The target is a CdiI immunity protein domain-containing protein from Chryseobacterium.

Target sequence: MSFEKDFPRLVQFFGAYFPDADFEDLTDEEIVSEYVSKHKKYDNYQKIIQLIKDIEKLINNIDYYWEEVGDEANRYFENSQDALKWLNMIKKELEK

Starting antibody Fv, with heavy (HC) and light (LC) chains each numbered sequentially: VH: QVQLVQSGAEVKKPGASVKVSCKGSGYTFKDYFVHWVRQAPGQRLEWIGEIYPELLLIKYNQKFKGRVTLTVDISASTAYMELSSLRSEDTAVYYCARLNGQEVTLQLDIWGQGTLVTVSS VL: DVVMTQSPLSLPVTPGEPASISCRSSQSLVDEFGNIFLNWYLQKPGQSPQLLIYGGSNRFSGVPDRFSGSGSGTDFTLKISRVEAEDVGVYYCMQDLNGVVTFGQGTKVEIK

Predicted structure:
């Protein structure tokens, strides 16, 4: 199965919020913090919760998907543990 | 088999309260929003609110502000909706429904059988 | 709140004939990724609502292929290509784009 078919919501999120573009303004933590603030402003916790659940599912299967995570988020990961550390940071910021 | 089973019909007088239960089975109860929806006779479906059990995230339809309380008992896989200060216009069938988040777009994929609440003097 | 308006409100049909139900929203139901937050439900007589279509056009598991959904933005359509006796009931469109759920008035489909 392709990563896009298994995690379509994460593909959309990574593509929109972590593009292959200039990062001079925000860190990854700040990007996620702004996403959370936007959806909390409209009291739309459903989308945040669904992303958290998608990340939990991805983490449980990270050995199969870590390279695709890097491709979709425009990040280099040396191995699955590197991607896992990054995903746990994203999850932590979504949970704030 | 995934299902939601609700408590039985209630008859109440104006000013009383009612508490409807909704027991989920066949899935991890804490991981899905539970929505509450009612339908007065001959009327459209009307959203009451939602609760996410694991984190106790609750949102109410403004129409019911101050009269509705949503709670959960995760150990019993049961959601509760309590409606206070009942009026005759609260006579309706009350449904619980699970929000499915496995698809990109969200949907109420499993519904309880409904609980008739009759408010009469 | 997003207002959902269905038409017609009553739809008598002859079995074997097509049916079409319209739903209009007061604002776009499309998010920044192009996903459509419009669902269709059928409530058969004496039953709870059941999901038919999600995401504007996706049939839920077990729903016959005579049901199809289309539309985007603010205008949506549910079509039944050949109405059968078991299709009678009230059809509702529903939106939950921003976590506040609203339903259309319902369209009662019944046999002539």

All structures and outcomes here are computed predictions rather than measurements, and real binding may differ.

## Trial 1: LC F33W

LC F33W is predicted to weaken binding sharply relative to the parent, here the starting design. This CDR-L1 phenylalanine lies against Q12 and A16 on a target helix. Tryptophan keeps the aromatic character, yet the complex can no longer be modelled with confidence, perhaps because the larger ring is the wrong shape for that surface. Phenylalanine stays.

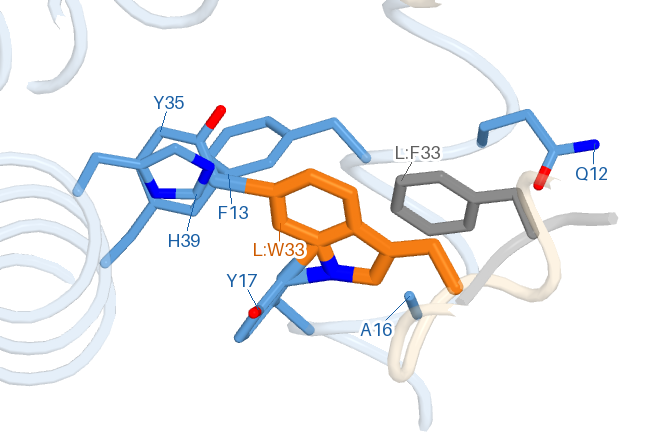
LC F33W beside target Q12, F13, A16 and Y17, with the old side chain gray, the new one orange and target residues blue. Throughout, dashed lines are the polar contacts of just the one model drawn; the description keeps to bonds found in a majority of the models.

## Trial 2: LC G99Y

The LC G99Y variant is expected to bind far less tightly than the parent and is dropped. The glycine, in CDR-L3, only grazes target N44 and Q46, and tyrosine leaves no reliable binding mode. A glycine this near the target may simply have no room for a ring.

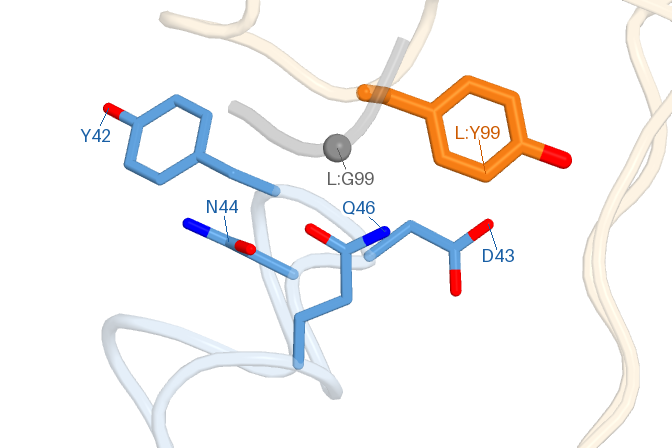
LC G99Y laid onto the parent's pose, near target Y42, D43, N44 and Q46.

## Trial 3: LC F33S

With LC F33S, the modelled interaction is strongly disfavoured. Serine removes the ring that covers target Q12 and A16, and the antibody's placement becomes uncertain. A small polar side chain probably cannot replace that packing, so the parent stands.

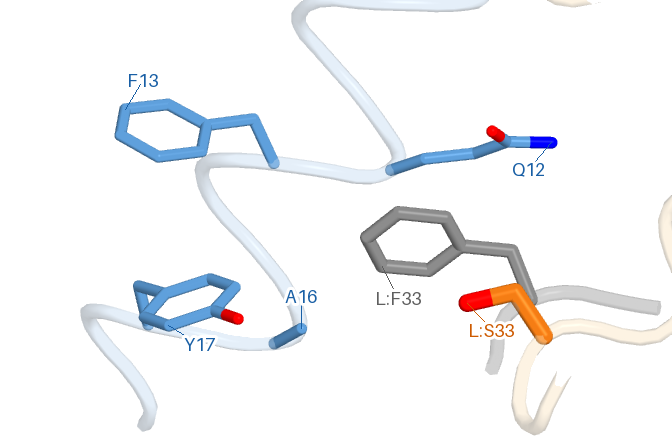
LC F33S superposed on the parent's pose, with target Q12, F13, A16 and Y17.

## Trial 4: LC F33T

For LC F33T, the prediction is much weaker binding than the parent's. Threonine offers a methyl group that serine lacks, but again no dependable complex emerges. Its short, branched side chain seems a poor substitute for a flat ring against target Q12 and A16, and it is not kept.

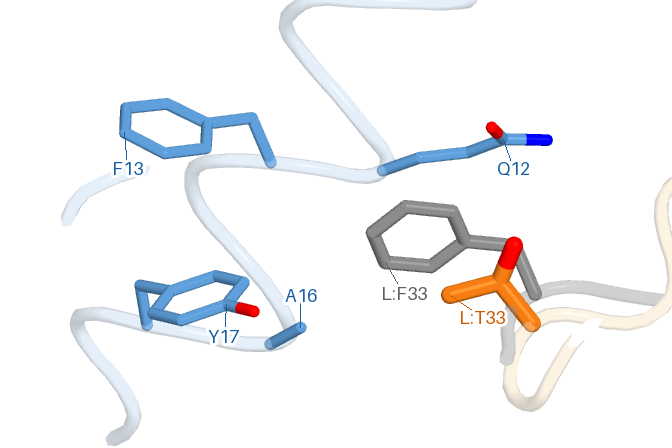
LC F33T laid onto the parent's pose, facing target Q12, F13, A16 and Y17.

## Trial 5: LC D31S

The complex with LC D31S is computed to be far looser than the parent's. This CDR-L1 aspartate forms a salt bridge with target K47, which a neutral serine cannot make. The variant has no trustworthy pose to inspect, but the result suggests that the lysine needs an acidic partner. Aspartate stays.

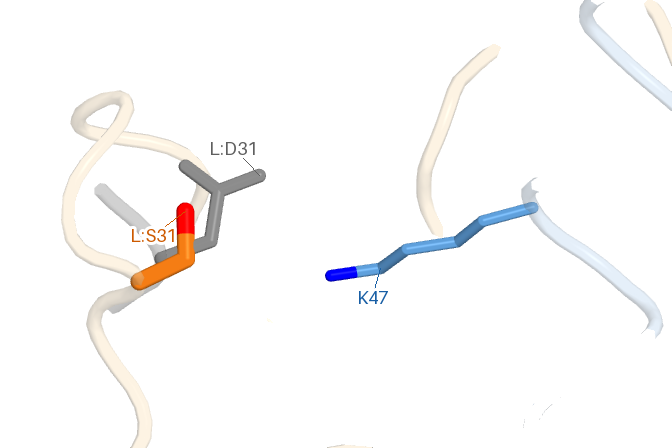
LC D31S superposed on the parent's pose, next to target K47.

## Trial 6: HC G101A

Under HC G101A, binding is expected to be heavily disfavoured, and the parent is retained. The CDR-H3 glycine hydrogen-bonds through its backbone to target R9. Alanine could in principle do the same, yet its complex is poorly defined. The loop may rely on the conformational freedom or small size of glycine.

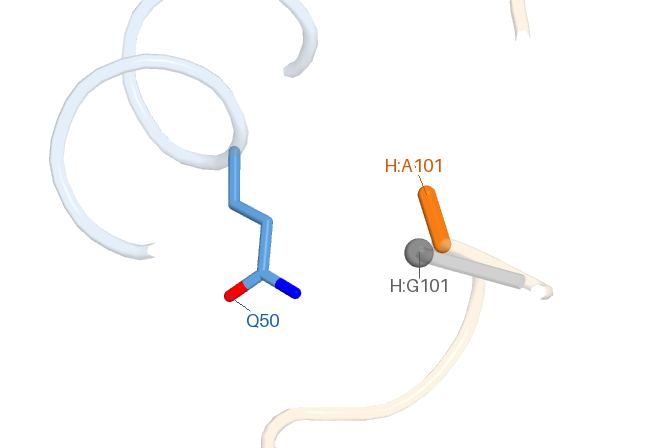
HC G101A, shown with target Q50.

## Trial 7: HC L55R

HC L55R improves predicted binding. The leucine, in CDR-H2, merely brushes target I49, whereas arginine reaches target E95 and forms a salt bridge. The gain probably comes from exchanging a little-used hydrophobic group for a long, positive side chain that meets a complementary charge. This variant becomes the parent.

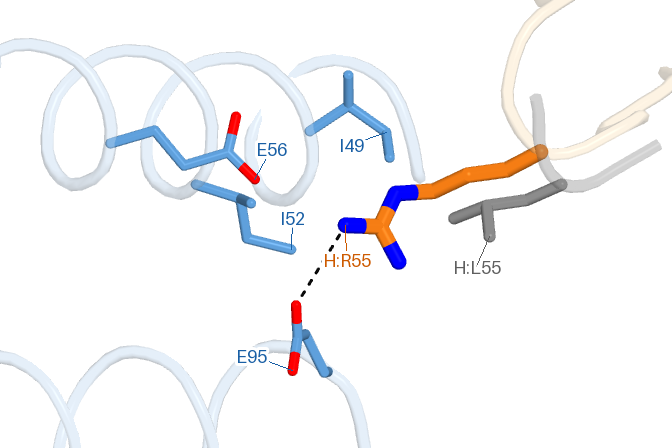
HC L55R among target I49, I52, E56 and E95.

## Trial 8: LC F33L

The LC F33L variant is modelled as binding far less tightly than the new parent and is set aside. In this parent the phenylalanine rests on target Q12, F13, A16 and Y17; with leucine, no convincing arrangement is found. Hydrophobicity alone is apparently insufficient. Together with tryptophan, serine and threonine, this points to a site matched to the size and flatness of a phenyl ring.

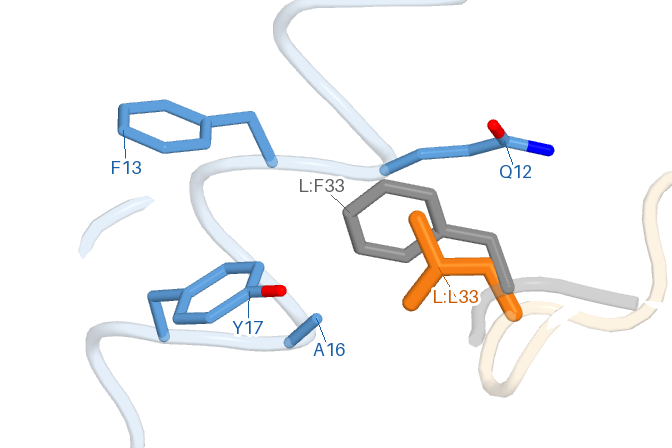
LC F33L beside target Q12, F13, A16 and Y17.

## Trial 9: HC G101H

With HC G101H, the predicted interaction is disfavoured. Histidine preserves the backbone hydrogen bond to target R9, and HC R55 gains packing against target E95. However, HC V104 loses its contact with target P8, and HC L106 comes away from target Q46 and Q50.

A side chain here seems to disturb how the rest of CDR-H3 sits, so glycine stays. Bulk alone does not explain the penalty, since the smaller alanine costs more, albeit in a different parent.

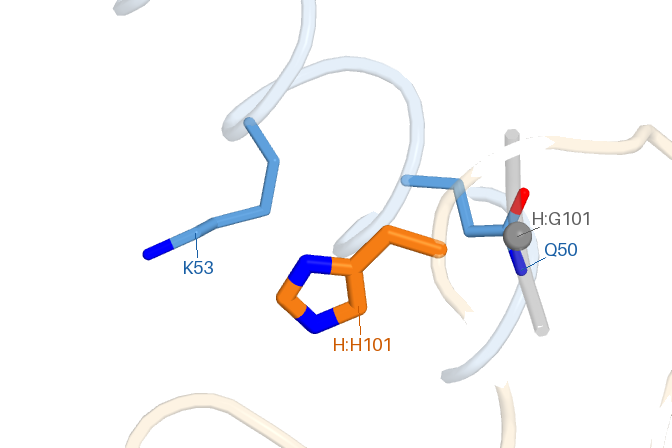
HC G101H, shown with target Q50 and K53.

## Trial 10: LC N35M

LC N35M is computed to weaken binding severely and is discarded. The CDR-L1 asparagine hydrogen-bonds to target Q12, and with methionine the docking becomes unreliable. Loss of the amide is a plausible cause, as a thioether is a poor hydrogen-bonding partner.

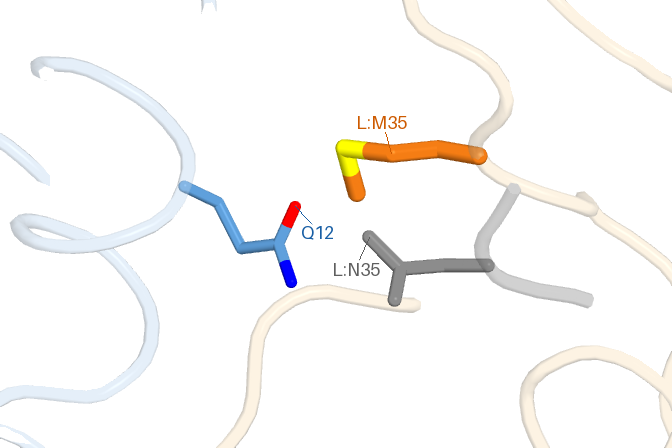
LC N35M next to target Q12.

## Trial 11: LC D96N

The LC D96N variant is predicted to bind more tightly than the parent. Neither residue at this CDR-L3 position touches the target consistently, and the salt bridge from LC E32 to target K38 is lost, so the contacts do not explain the gain. The substitution, which removes a charge with little change in shape, is carried forward with HC L55R.

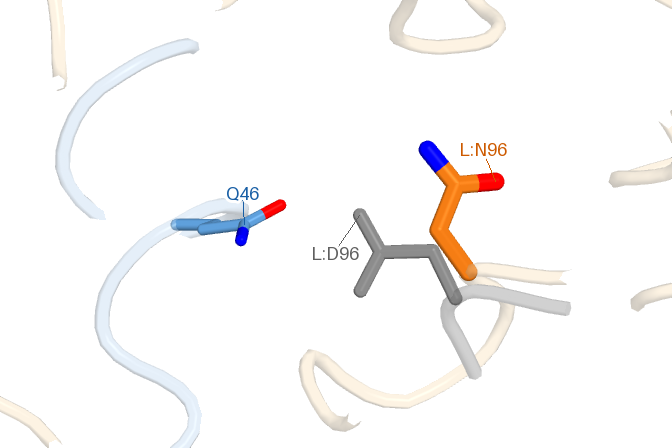
LC D96N, shown with target Q46.

## Trial 12: LC F37E

Under LC F37E, the modelled interaction is favoured. This CDR-L1 phenylalanine leans on target K47 in the starting design but has no persistent contact in the current parent. Glutamate forms a salt bridge with that lysine, which also gains a backbone hydrogen bond from HC V104 and packing from HC L106. LC E32 additionally settles against target Y17.

Pairing the lysine's charge may help position it between the two antibody chains. The substitution joins the parent.

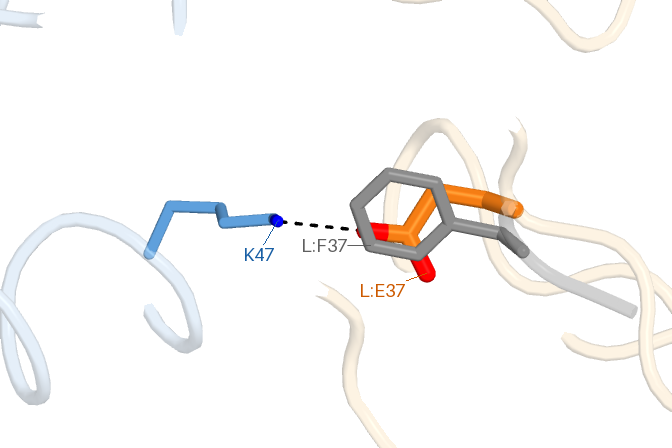
LC F37E beside target K47.

## Trial 13: LC N35M

LC N35M, now made in the updated parent, weakens predicted binding. The hydrogen bond to target Q12 disappears, and methionine finds no lasting contact in its place. LC E32 exchanges its hydrogen bond to target Y17 and salt bridge to K38 for contacts with Y35 and H39, while HC V104 loses its backbone bond to target K47.

The penalty is milder than in trial 10, but both results suggest that the amide helps hold CDR-L1 in register. Asparagine stays.

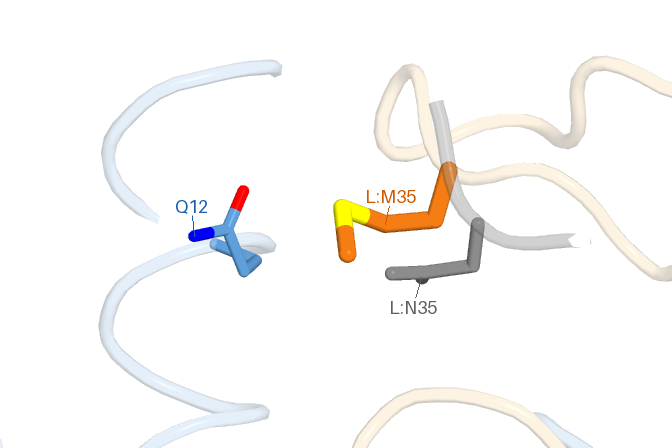
LC N35M in the updated parent, with target Q12.

## Trial 14: LC N98Y

The LC N98Y variant is expected to bind about as tightly as the parent. Both residues at this CDR-L3 position lie against target Y42. Elsewhere, HC D31 trades packing on target K53 for a backbone hydrogen bond, and HC K59 trades its bond to the target Y42 backbone for a salt bridge with D43. LC E32 gains packing on target K38, while HC L57 loses it on target Y45. These shifts appear to cancel, and the parent is kept.

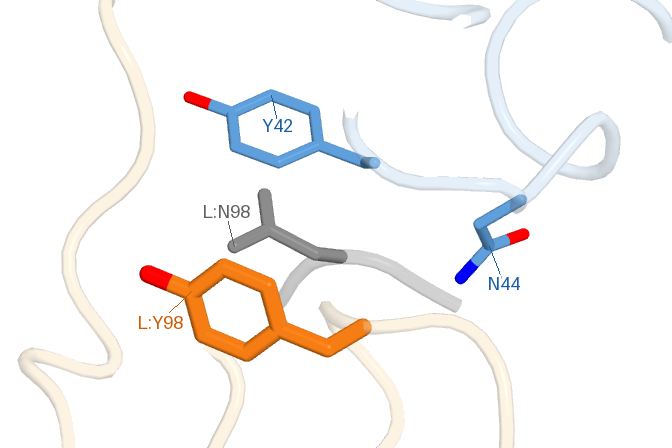
LC N98Y near target Y42 and N44.

## Trial 15: LC N98L

With LC N98L, the computed interaction is essentially unaffected. Leucine rests on target Y42 as asparagine does, with no other change in contacts. Since an amide, an aromatic ring and an aliphatic group fare alike, this contact seems undemanding. The parent stands.

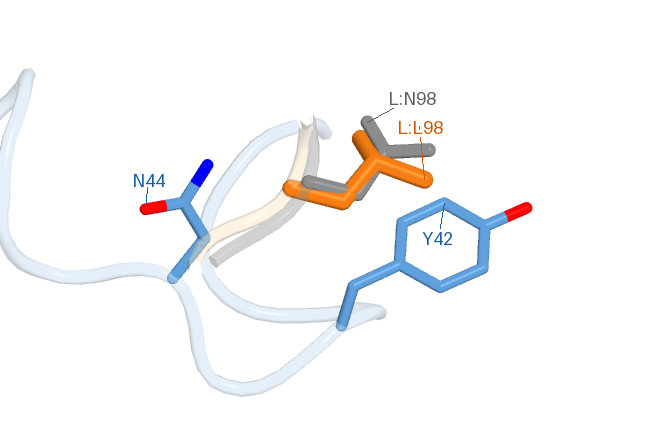
LC N98L near target Y42 and N44.

## Trial 16: HC L99T

HC L99T is predicted to weaken binding greatly and is not kept. The CDR-H3 leucine packs against target Q46, which threonine scarcely reaches. HC E50 also loses its hydrogen bond and packing with that glutamine, and HC L106 loses contact with target K47. Leucine probably braces the glutamine for its other partners, so shortening it costs more than its own contact.

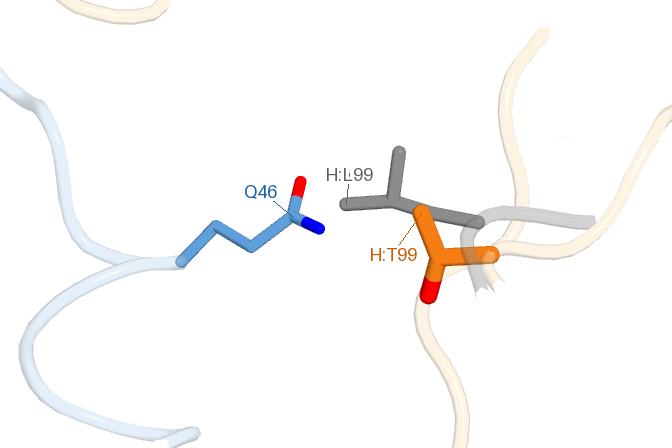
HC L99T beside target Q46.

## The resulting design

The best design is the trial 12 variant, HC L55R + LC D96N + LC F37E. Its interface is confidently modelled, and it is predicted to bind far better than the start.

Final sequences: VH: QVQLVQSGAEVKKPGASVKVSCKGSGYTFKDYFVHWVRQAPGQRLEWIGEIYPERLLIKYNQKFKGRVTLTVDISASTAYMELSSLRSEDTAVYYCARLNGQEVTLQLDIWGQGTLVTVSS VL: DVVMTQSPLSLPVTPGEPASISCRSSQSLVDEFGNIELNWYLQKPGQSPQLLIYGGSNRFSGVPDRFSGSGSGTDFTLKISRVEAEDVGVYYCMQNLNGVVTFGQGTKVEIK

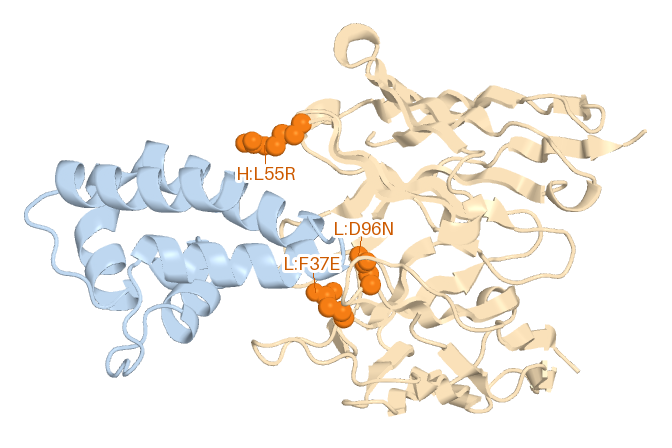
The whole final complex, with the target pale blue, the binder pale orange and the side chains that differ from the start as orange spheres.

The predictions favour complementary charges: arginine at HC 55 for target E95, and glutamate at LC 37 for target K47. Aspartate at LC 31 matters in the starting design, although its salt bridge is absent from the final model. HC D31 and HC E54 pair with target K53, and HC F33, Y52 and L57 cover target I49, but these positions are untested.

The preferred packing residues are phenylalanine at LC 33, against target Q12, F13, A16 and Y17, and leucine at HC 99, against target Q46. Glycine suits HC 101, where the CDR-H3 backbone meets target R9. Asparagine is favoured at LC 35 for target Q12, and at LC 96, where it hydrogen-bonds to target Q46 in the final model. LC 98 accepts tyrosine or leucine without predicted benefit.

The models argue against replacing the LC 33 phenyl ring, shortening HC L99, giving up the LC 35 amide, or adding bulk at HC G101 or LC G99.